How can an antibody grip a patch that mixes greasy helical side chains with acids, small polar groups and loop backbone? Covering the nonpolar parts frees water, but any polar group buried along the way needs a new partner. The target here is a BolA family transcriptional regulator from Cellvibrionales, and the binder is an antibody Fv. All structures and outcomes below are model predictions, untested by experiment.

Target sequence: MMIEDVVASALRTALPDAEITVSLEGSHCSVTVVCDSFSGMRPVARQQKVYAPLMELISSGQLHAVNIDARTP

Starting binder: VH: QVQLVQSGAEVKKPGSSVKVSCKASGGSSSIIIISWVRQAPGQGLEWMGGIIIQYGTTNYAQKFQGRVTITADESTSTAYMELSSLRSEDTAVYYCARFDLIKSAFEFWGQGTLVTVSS VL: DIVMTQSPDSLAVSLGERATINCKSSQSLSYEMYGRNALAWYQQKPGQPPKLLIYWASKRASGVPDRFSGSGSGTDFTLTISSLQAEDVAVYYCQQNYQLPLTFGQGTKVEIK

Co-folded model of the target and the binder:
């Protein structure tokens, strides 16, 4: 069970309509989230929406860094 | 003080199924990742698959795809492994183990459940 | 699948002497950006579940005596017991956590000579 599955599961639960791609090296990951609901949102707000479901993993130290690419279709 | 407690030993006939439980207790309220690892008598360790209890996400080793089903009950923090179409070579001790994401390793193991398949 | 091959299959070592177990993976286990290798070592005594000894190739798990050390990178890894004790008689397994399916080495039985 790899951390990619944990990250993807958390994001899909919080953003059920999003397309999600996760790539990983150790405890560092990059996520791409494509979601219609990001339309009209500022980049910081999109980042916060993606970051929120991952907060426990990051604060517990299970993830060291997350690079977020949040965009519309 | 994480604990993993498994259900008791089982004796089964060929062609039947077995369902082994693994209750996780203790530790923080973080994500719980449970894998199932079996060990035939005198043999090594073989990863069968696993589940993220909170999300129901499963992965299976290809060898067991179609015969193993791993499920969970989040309310009781319990994982289950069901192995169907049992054969004599499925006689083994079945362990559950909790994967620690920080260590990237199985830090806590259940006591094991002996499943004996004999006619 | 990543094949994990241990050597030797068994070894006998005198009390207080050094035991060395090798583990080779069929492909690299290295996360090169951060210098980490997804390799763990477990000890298993008869009738007991495996016990984690080493994670990230070289980090000792909680409560593991200093005589246990892990080293190596990429495809070649070593578990060393610097001064074998009677309680160290066990089977030792390496395991890769780099990609699914997770795989173990075949095990190395350590006995007192």
């Amino acid at each position: 069970m790899m951390i990619e599955d944990v990250v993807a599961s958390a994001l899909r639960t919080a953003l059920p309509d999003a397309e999600i791609t996760v790539s990983l090296e150790g405890s560092h990951c990059s996520v791409t989230v494509v979601c219609d609901s990001f339309s009209g949102m500022r980049p910081v707000a999109r980042q916060q929406k993606v970051y929120a479901p991952l907060m426990e993993l990051i604060s517990s130290g299970q993830l060291h860094a997350v690079n977020i690419d949040a965009r519309t279709p | 003080q994480v604990q993993l407690v498994q259900s008791g030993a089982e004796v089964k006939k060929p062609g039947s199924s077995v369902k082994v439980s693994c209750k996780a207790s203790g530790g923080s309220s973080s994500i719980i990742i449970i894998s199932w690892v079996r060990q035939a008598p005198g043999q090594g360790l073989e990863w069968m698959g696993g589940i993220i209890i909170q999300y129901g996400t499963t992965n299976y080793a290809q060898k067991f795809q179609g015969r193993v089903t791993i499920t969970a009950d989040e309310s009781t923090s319990t994982a289950y492994m069901e192995l169907s179409s049992l054969r004599s070579e499925d006689t083994a001790v079945y362990y559950c183990a909790r994967f620690d994401l920080i260590k990237s390793a199985f830090e806590f193991w259940g006591q094991g459940t002996l499943v004996t398949v004999s006619s | 699948d990543i094949v994990m091959t241990q050597s030797p299959d068994s070894l006998a070592v005198s009390l207080g002497e050094r035991a060395t177990i090798n583990c080779k993976s069929s492909q690299s286990l290295s996360y090169e950006m951060y210098g980490r290798n997804a390799l763990a070592w477990y000890q298993q005594k008869p009738g007991q579940p495996p016990k984690l000894l080493i994670y990230w190739a070289s980090k000792r798990a909680s409560g593991v005596p200093d005589r246990f050390s892990g080293s190596g990178s990429g495809t070649d890894f070593t578990l060393t017991i610097s001064s074998l004790q009677a309680e160290d008689v066990a089977v030792y397994y390496c395991q890769q956590n780099y990609q699914l399916p997770l795989t173990f080495g075949q095990g190395t039985k350590v006995e007192i000579k």

Numbering runs sequentially along each chain. Binder residues carry a VH or VL label, and unlabelled residues are the target's. Each round mutates the best design so far, called the baseline, which is initially the starting binder.

## Round 1: VL positions 34 and 99

Would VL Y34T with VL Q99W disrupt binding? Yes, severely, the prediction says. In the baseline, VL Tyr34 only grazes Glu25, and VL Gln99 has no stable contact. The variant cannot be placed reliably, and these sparse contacts do not explain the loss.

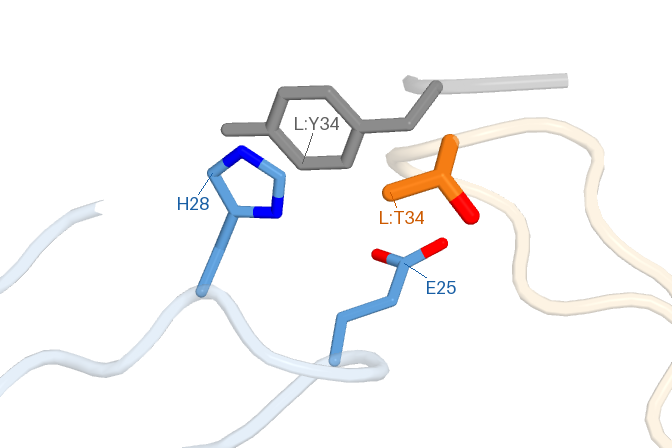
VL Y34T with Glu25 and His28, showing the old side chain in gray, the new in orange and target residues in blue. Throughout, dashed lines are the polar contacts of just the one model drawn; the description keeps to bonds found in a majority of the models.

## Round 2: VH 101 and two other sites

Would the binder bind better or worse after VH G50L, VH L101N and VL L102A? Worse, by prediction, and its pose becomes uncertain. Of the original residues, only VH Leu101 makes steady contact, resting against Ile3, Val6 and Gln62. A polar asparagine plausibly suits this largely greasy spot poorly, though the other mutations may contribute.

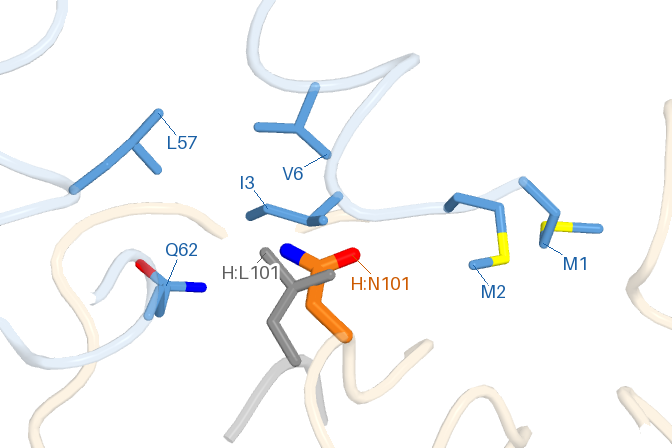
VH L101N with Ile3, Val6, Leu57 and Gln62.

## Round 3: Isoleucines at Val6

Is there any binding benefit from VH I33L, VH I52M and VL Q99R? None: together they are a large predicted liability, with no dependable pose. Both isoleucines lie against Val6, and VH Ile52 also meets Asp5. Their replacements remain hydrophobic, so shape may matter, but the charge added at the noncontacting VL position 99 could too.

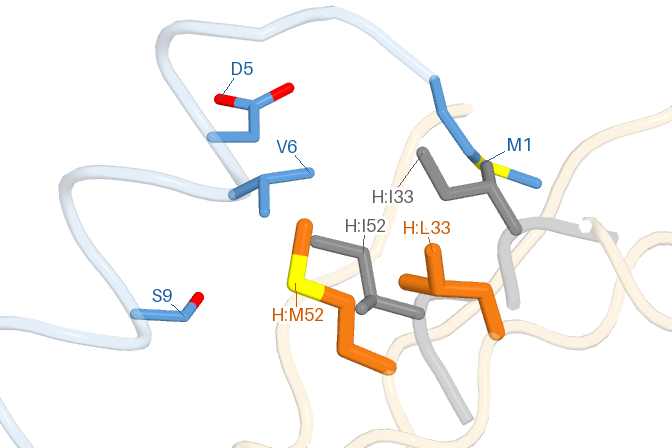
VH I52M and VH I33L with Met1, Asp5, Val6 and Ser9.

## Round 4: Arginine along the helix

Could VH Y55R, VH F99Y and VL N97I give a tighter hold? No, the modelled hold is much looser and the placement unclear. VH Tyr55 lies across Ser9, Ala10 and Thr13, while the other sites lack steady contacts. Those small, uncharged helix residues probably suit a flat ring better than a flexible cation.

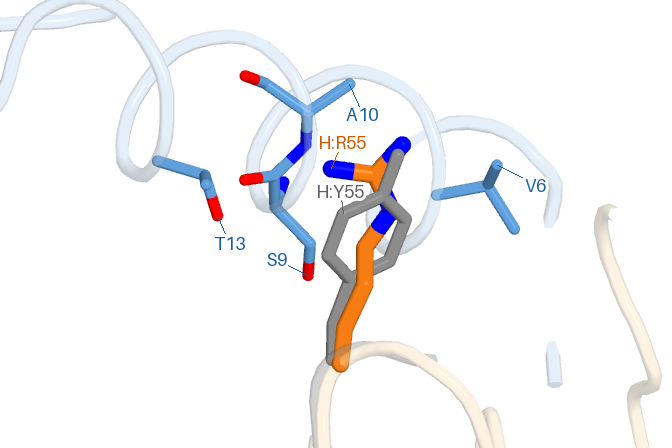
VH Y55R, laid onto the earlier pose, with Val6, Ser9, Ala10 and Thr13.

## Round 5: Larger side chains

Would VH G50N, VH Y55W and VL L100F disrupt binding? Yes, predicted binding weakens, and no convincing pose emerges. All three add bulk: where VH Gly50 makes no steady contact, where VH Tyr55 covers the helix, and where VL Leu100 brushes Met1 and Asp5. Crowding is a possible cause, but no single mutation is isolated.

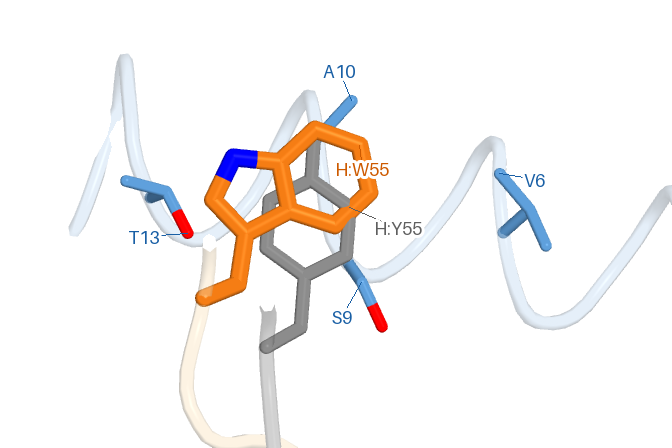
VH Y55W with Val6, Ser9, Ala10 and Thr13.

## Round 6: Rings for isoleucines

Is binding better or worse after VH I52Y, VH I102H and VL L102V? Far worse in the model, which settles on no pose. A tyrosine may not fit where VH Ile52 meets Asp5 and Val6. However, VH Ile102, which skims Gly61 and Gln62, also changes, as does the noncontacting VL Leu102.

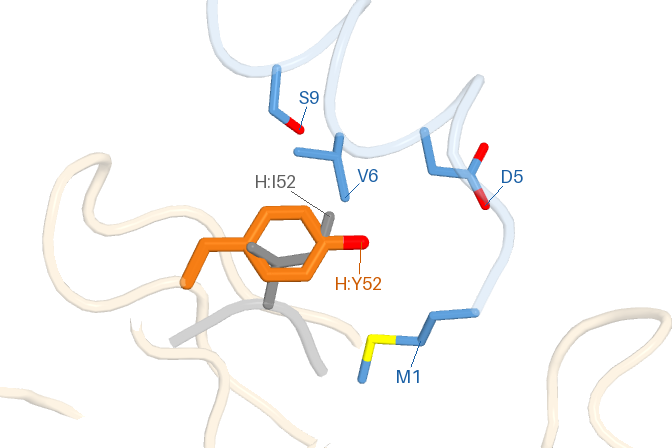
VH I52Y with Met1, Asp5, Val6 and Ser9.

## Round 7: The first loop of each chain

Does binding benefit from VH S29Y, VH I33K and VL Y31D? No, a heavy cost is predicted, and the pose is unresolved. Only VH Ile33 has a steady partner beforehand, Val6. Lysine there might bury a charge against a nonpolar surface, though its share of the loss is unknown.

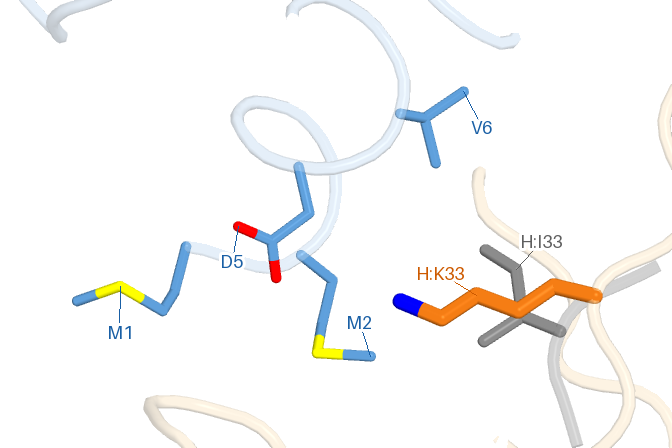
VH I33K with Met1, Met2, Asp5 and Val6.

## Round 8: Around Met2 and Glu56

Could VH S30F, VH G50A and VL L100M tighten the hold? No, the predicted hold stays similar. VH Phe30 leans on Glu56, which the serine only grazed, and VH Ala50 just reaches Met2. VL Met100 trades light contact with Met1 and Asp5 for packing against Met2. The added contact brings no net gain, so the baseline stands.

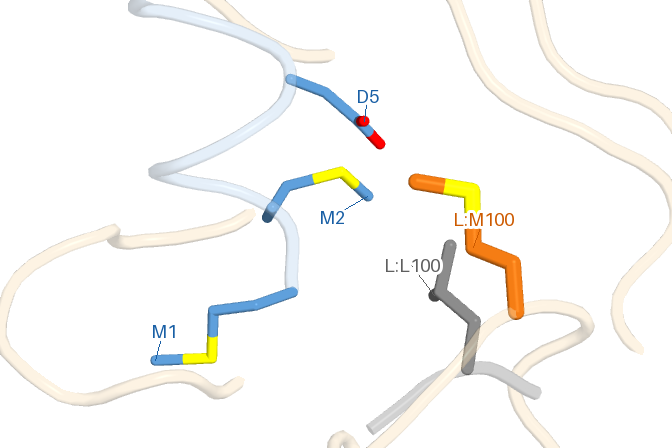
VL L100M with Met1, Met2 and Asp5.

## Round 9: An acid at VL 100

Would VL L100E alone disrupt binding? Yes, predicted binding falls sharply, leaving no trustworthy pose. VL Leu100 sits at the edge of Met1 and Asp5, so glutamate probably brings negative charge close to an acid. Even a marginal contact position can be sensitive to charge.

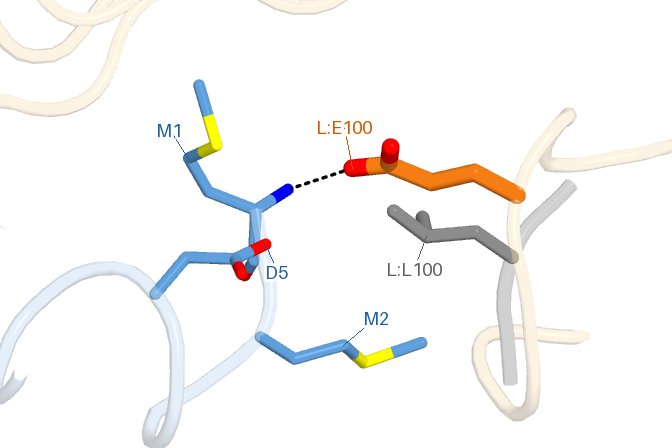
VL L100E with Met1, Met2 and Asp5.

## Round 10: A ring at VL 33

Would binding be better or worse after VL M33Y? Far better, by prediction, and this becomes the baseline. The methionine rests only on Glu25, whereas VL Tyr33 nestles against Leu24, Ser27, His28, Cys29 and His64. Its backbone hydrogen bonds to the Gly26 backbone and the His64 side chain, and its hydroxyl bonds to both the backbone and side chain of His64.

Nearby, VL Tyr31 gains contact with Leu24 and VL Glu32 with Gly26, while VH Ile31 and VH Ile33 lose their packing on Val6. The likely advantage is a rigid ring that buries surface while positioning a hydroxyl among polar partners.

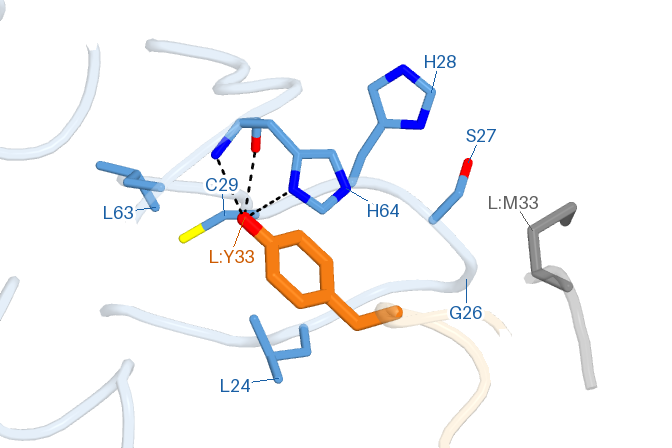
VL M33Y, with the old binder laid onto the new pose, beside Leu24, Gly26, Ser27, His28, Cys29 and His64.

## Round 11: Glutamine at VL 33

Is there any benefit from VH S29R, VH I51V and VL Y33Q? None: predicted binding is much weaker. VL Gln33 merely brushes Gly26, losing the tyrosine's packing and hydrogen bonds, and VL Glu32 leaves Gly26. The VH mutations remove only faint contacts with Gln62 and Met1. New packing by VH Ile33 on Val6 and VL Tyr34 on Gly26 apparently cannot replace the ring.

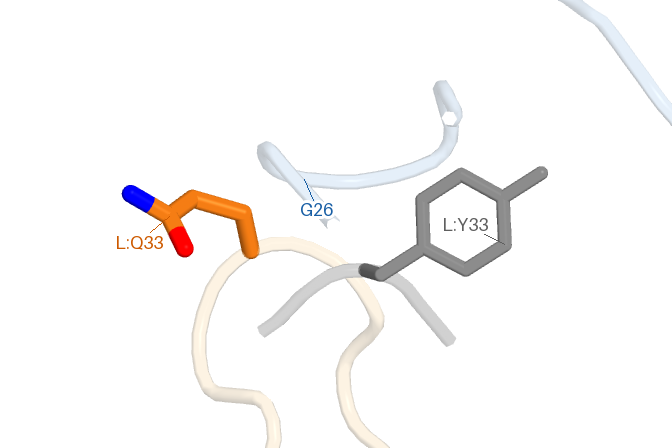
VL Y33Q, with the old binder laid onto the new pose, beside Gly26.

## Round 12: Three smaller side chains

Could VH I31V, VH F106L and VL K59T give a tighter hold? Yes, a tighter hold is predicted, and all three join the baseline. VH Val31 lightly touches Val6 and Leu57, where the isoleucine had no steady contact. The other sites make no steady contact before or after, so the contacts say little about the gain.

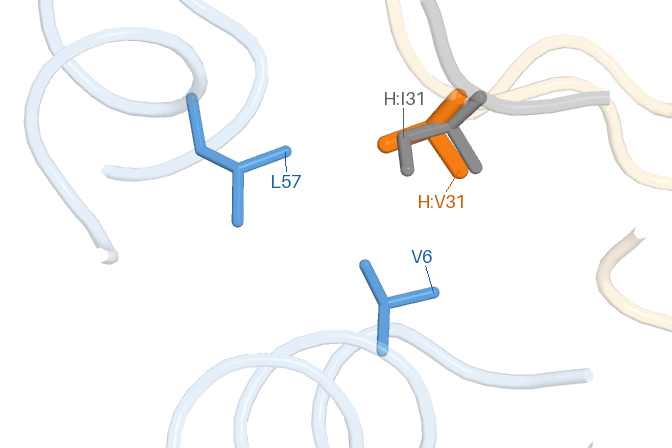
VH I31V with Val6 and Leu57.

## Round 13: Valine and threonine

Would VH I52V with VL Y33T disrupt binding? Yes, the predicted damage is severe, and the pose is uncertain. Valine shortens a side chain that packs against Met1 and Val6. Threonine keeps a hydroxyl at VL position 33, but probably cannot reach His64 or fill the ring's space.

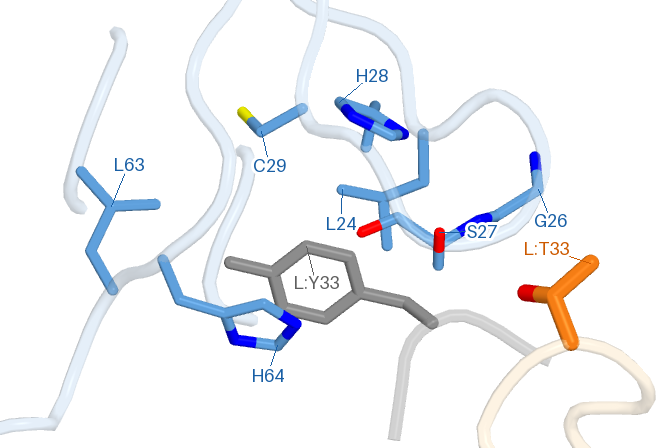
VL Y33T, laid onto the earlier pose, with Leu24, Gly26, His28, Cys29 and His64.

## Round 14: Replacing hydroxyl-bearing residues

Is binding better or worse after VH S30D, VH Y55F and VL Y33N? Much worse, according to the model. VH Ser30 hydrogen bonds to Glu56, whereas aspartate puts like charges together. VH Phe55 keeps Ser9 and Ala10 but loses Thr13, and VL Asn33 rests only on Gly26. VH Asn59 also loses Met1 and its bond to Asp5, and VL Glu32 loses Gly26, though VH Ile33 regains Val6. Several losses probably add up.

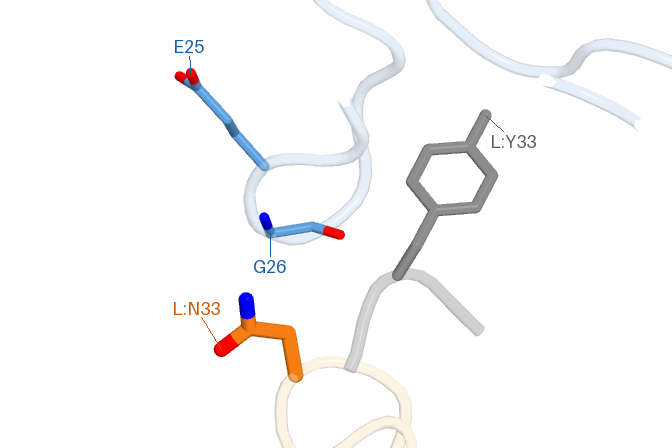
VL Y33N, with the old binder laid onto the new pose, beside Glu25 and Gly26.

## Round 15: VH 58 and VL 31

Does binding benefit from VH T58V and VL Y31K? Yes, a benefit is predicted, and both enter the baseline. VH Val58 grazes Met1 as the threonine did. VL Lys31 gives up the tyrosine's packing on Leu24 and just touches Met2. Positive charge might suit this acidic target, but no salt bridge appears, and the contacts leave the gain unexplained.

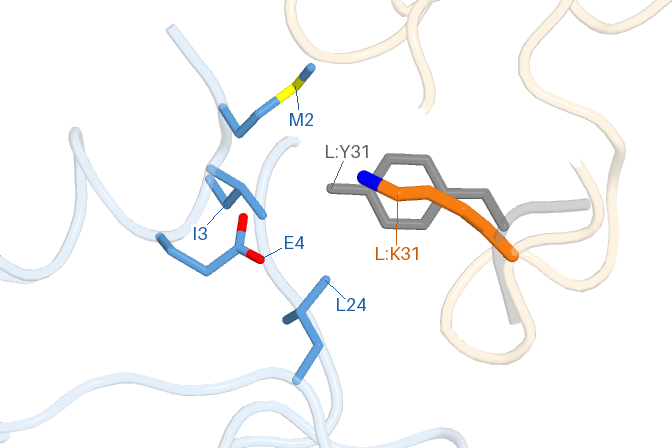
VL Y31K with Met2, Ile3, Glu4 and Leu24.

## Round 16: Glycine and glutamate

Could VL Y33G with VL L100E tighten the hold? No, the computed hold is looser. VL Gly33 retains none of the tyrosine's contacts. VL Glu100 exchanges the leucine's packing on Met2 for a hydrogen bond to the Met1 backbone, but lies close to Asp5, supporting the repulsion suspected in round 9. Why this pair costs less than the glutamate alone did there is unclear.

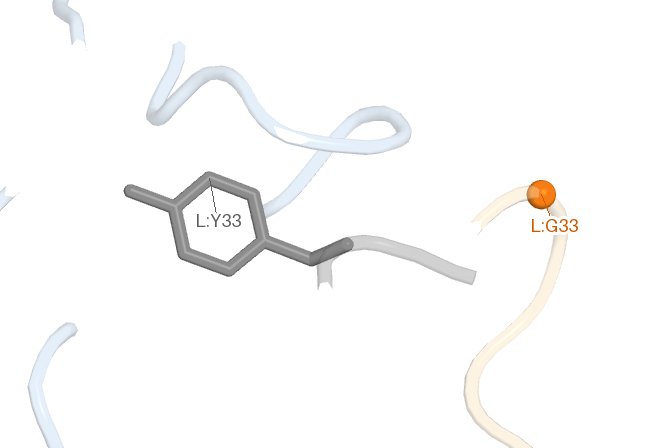
VL Y33G, with the old binder laid onto the new pose and no target residue close enough to draw.

## The resulting design

Which design is best overall? The round 15 baseline, predicted to bind far better than the start, with a confidently modelled interface. It carries VH I31V, T58V and F106L, and VL Y31K, M33Y and K59T.

Final binder: VH: QVQLVQSGAEVKKPGSSVKVSCKASGGSSSVIIISWVRQAPGQGLEWMGGIIIQYGTVNYAQKFQGRVTITADESTSTAYMELSSLRSEDTAVYYCARFDLIKSALEFWGQGTLVTVSS VL: DIVMTQSPDSLAVSLGERATINCKSSQSLSKEYYGRNALAWYQQKPGQPPKLLIYWASTRASGVPDRFSGSGSGTDFTLTISSLQAEDVAVYYCQQNYQLPLTFGQGTKVEIK

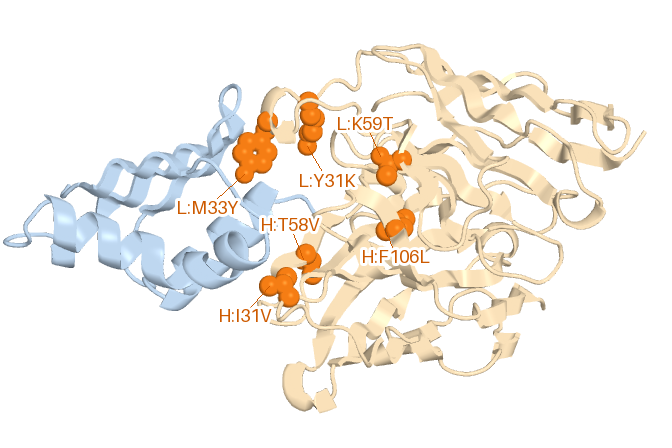
The final complex, with the target pale blue, the binder pale orange and side chains that differ from the start as orange spheres.

## What does this target want?

Above all, the predictions favor tyrosine at VL position 33, packed among Leu24, Ser27, His28 and Cys29 and hydrogen bonded to Gly26 and His64. It is the only gain traced to a single mutation.

They also favor aliphatic cover around Met1, Ile3, Val6 and Gln62, supplied by VH Val31, VH Ile33, VH Ile52, VH Leu101 and VH Ile102, with leucine or perhaps methionine at VL position 100 against Met2. VH Tyr55 lies along the helix from Ser9 to Thr13, while the small hydroxyl side chains of VH Thr57 and VH Ser30 bond to Ser9 and Glu56.

The clearest thing to avoid is an acid at VL position 100, beside Asp5. On evidence from combined mutations only, the predictions also disfavor an acid facing Glu56, a smaller residue at VL position 33, and added charge, polarity or bulk at the hydrophobic VH contacts.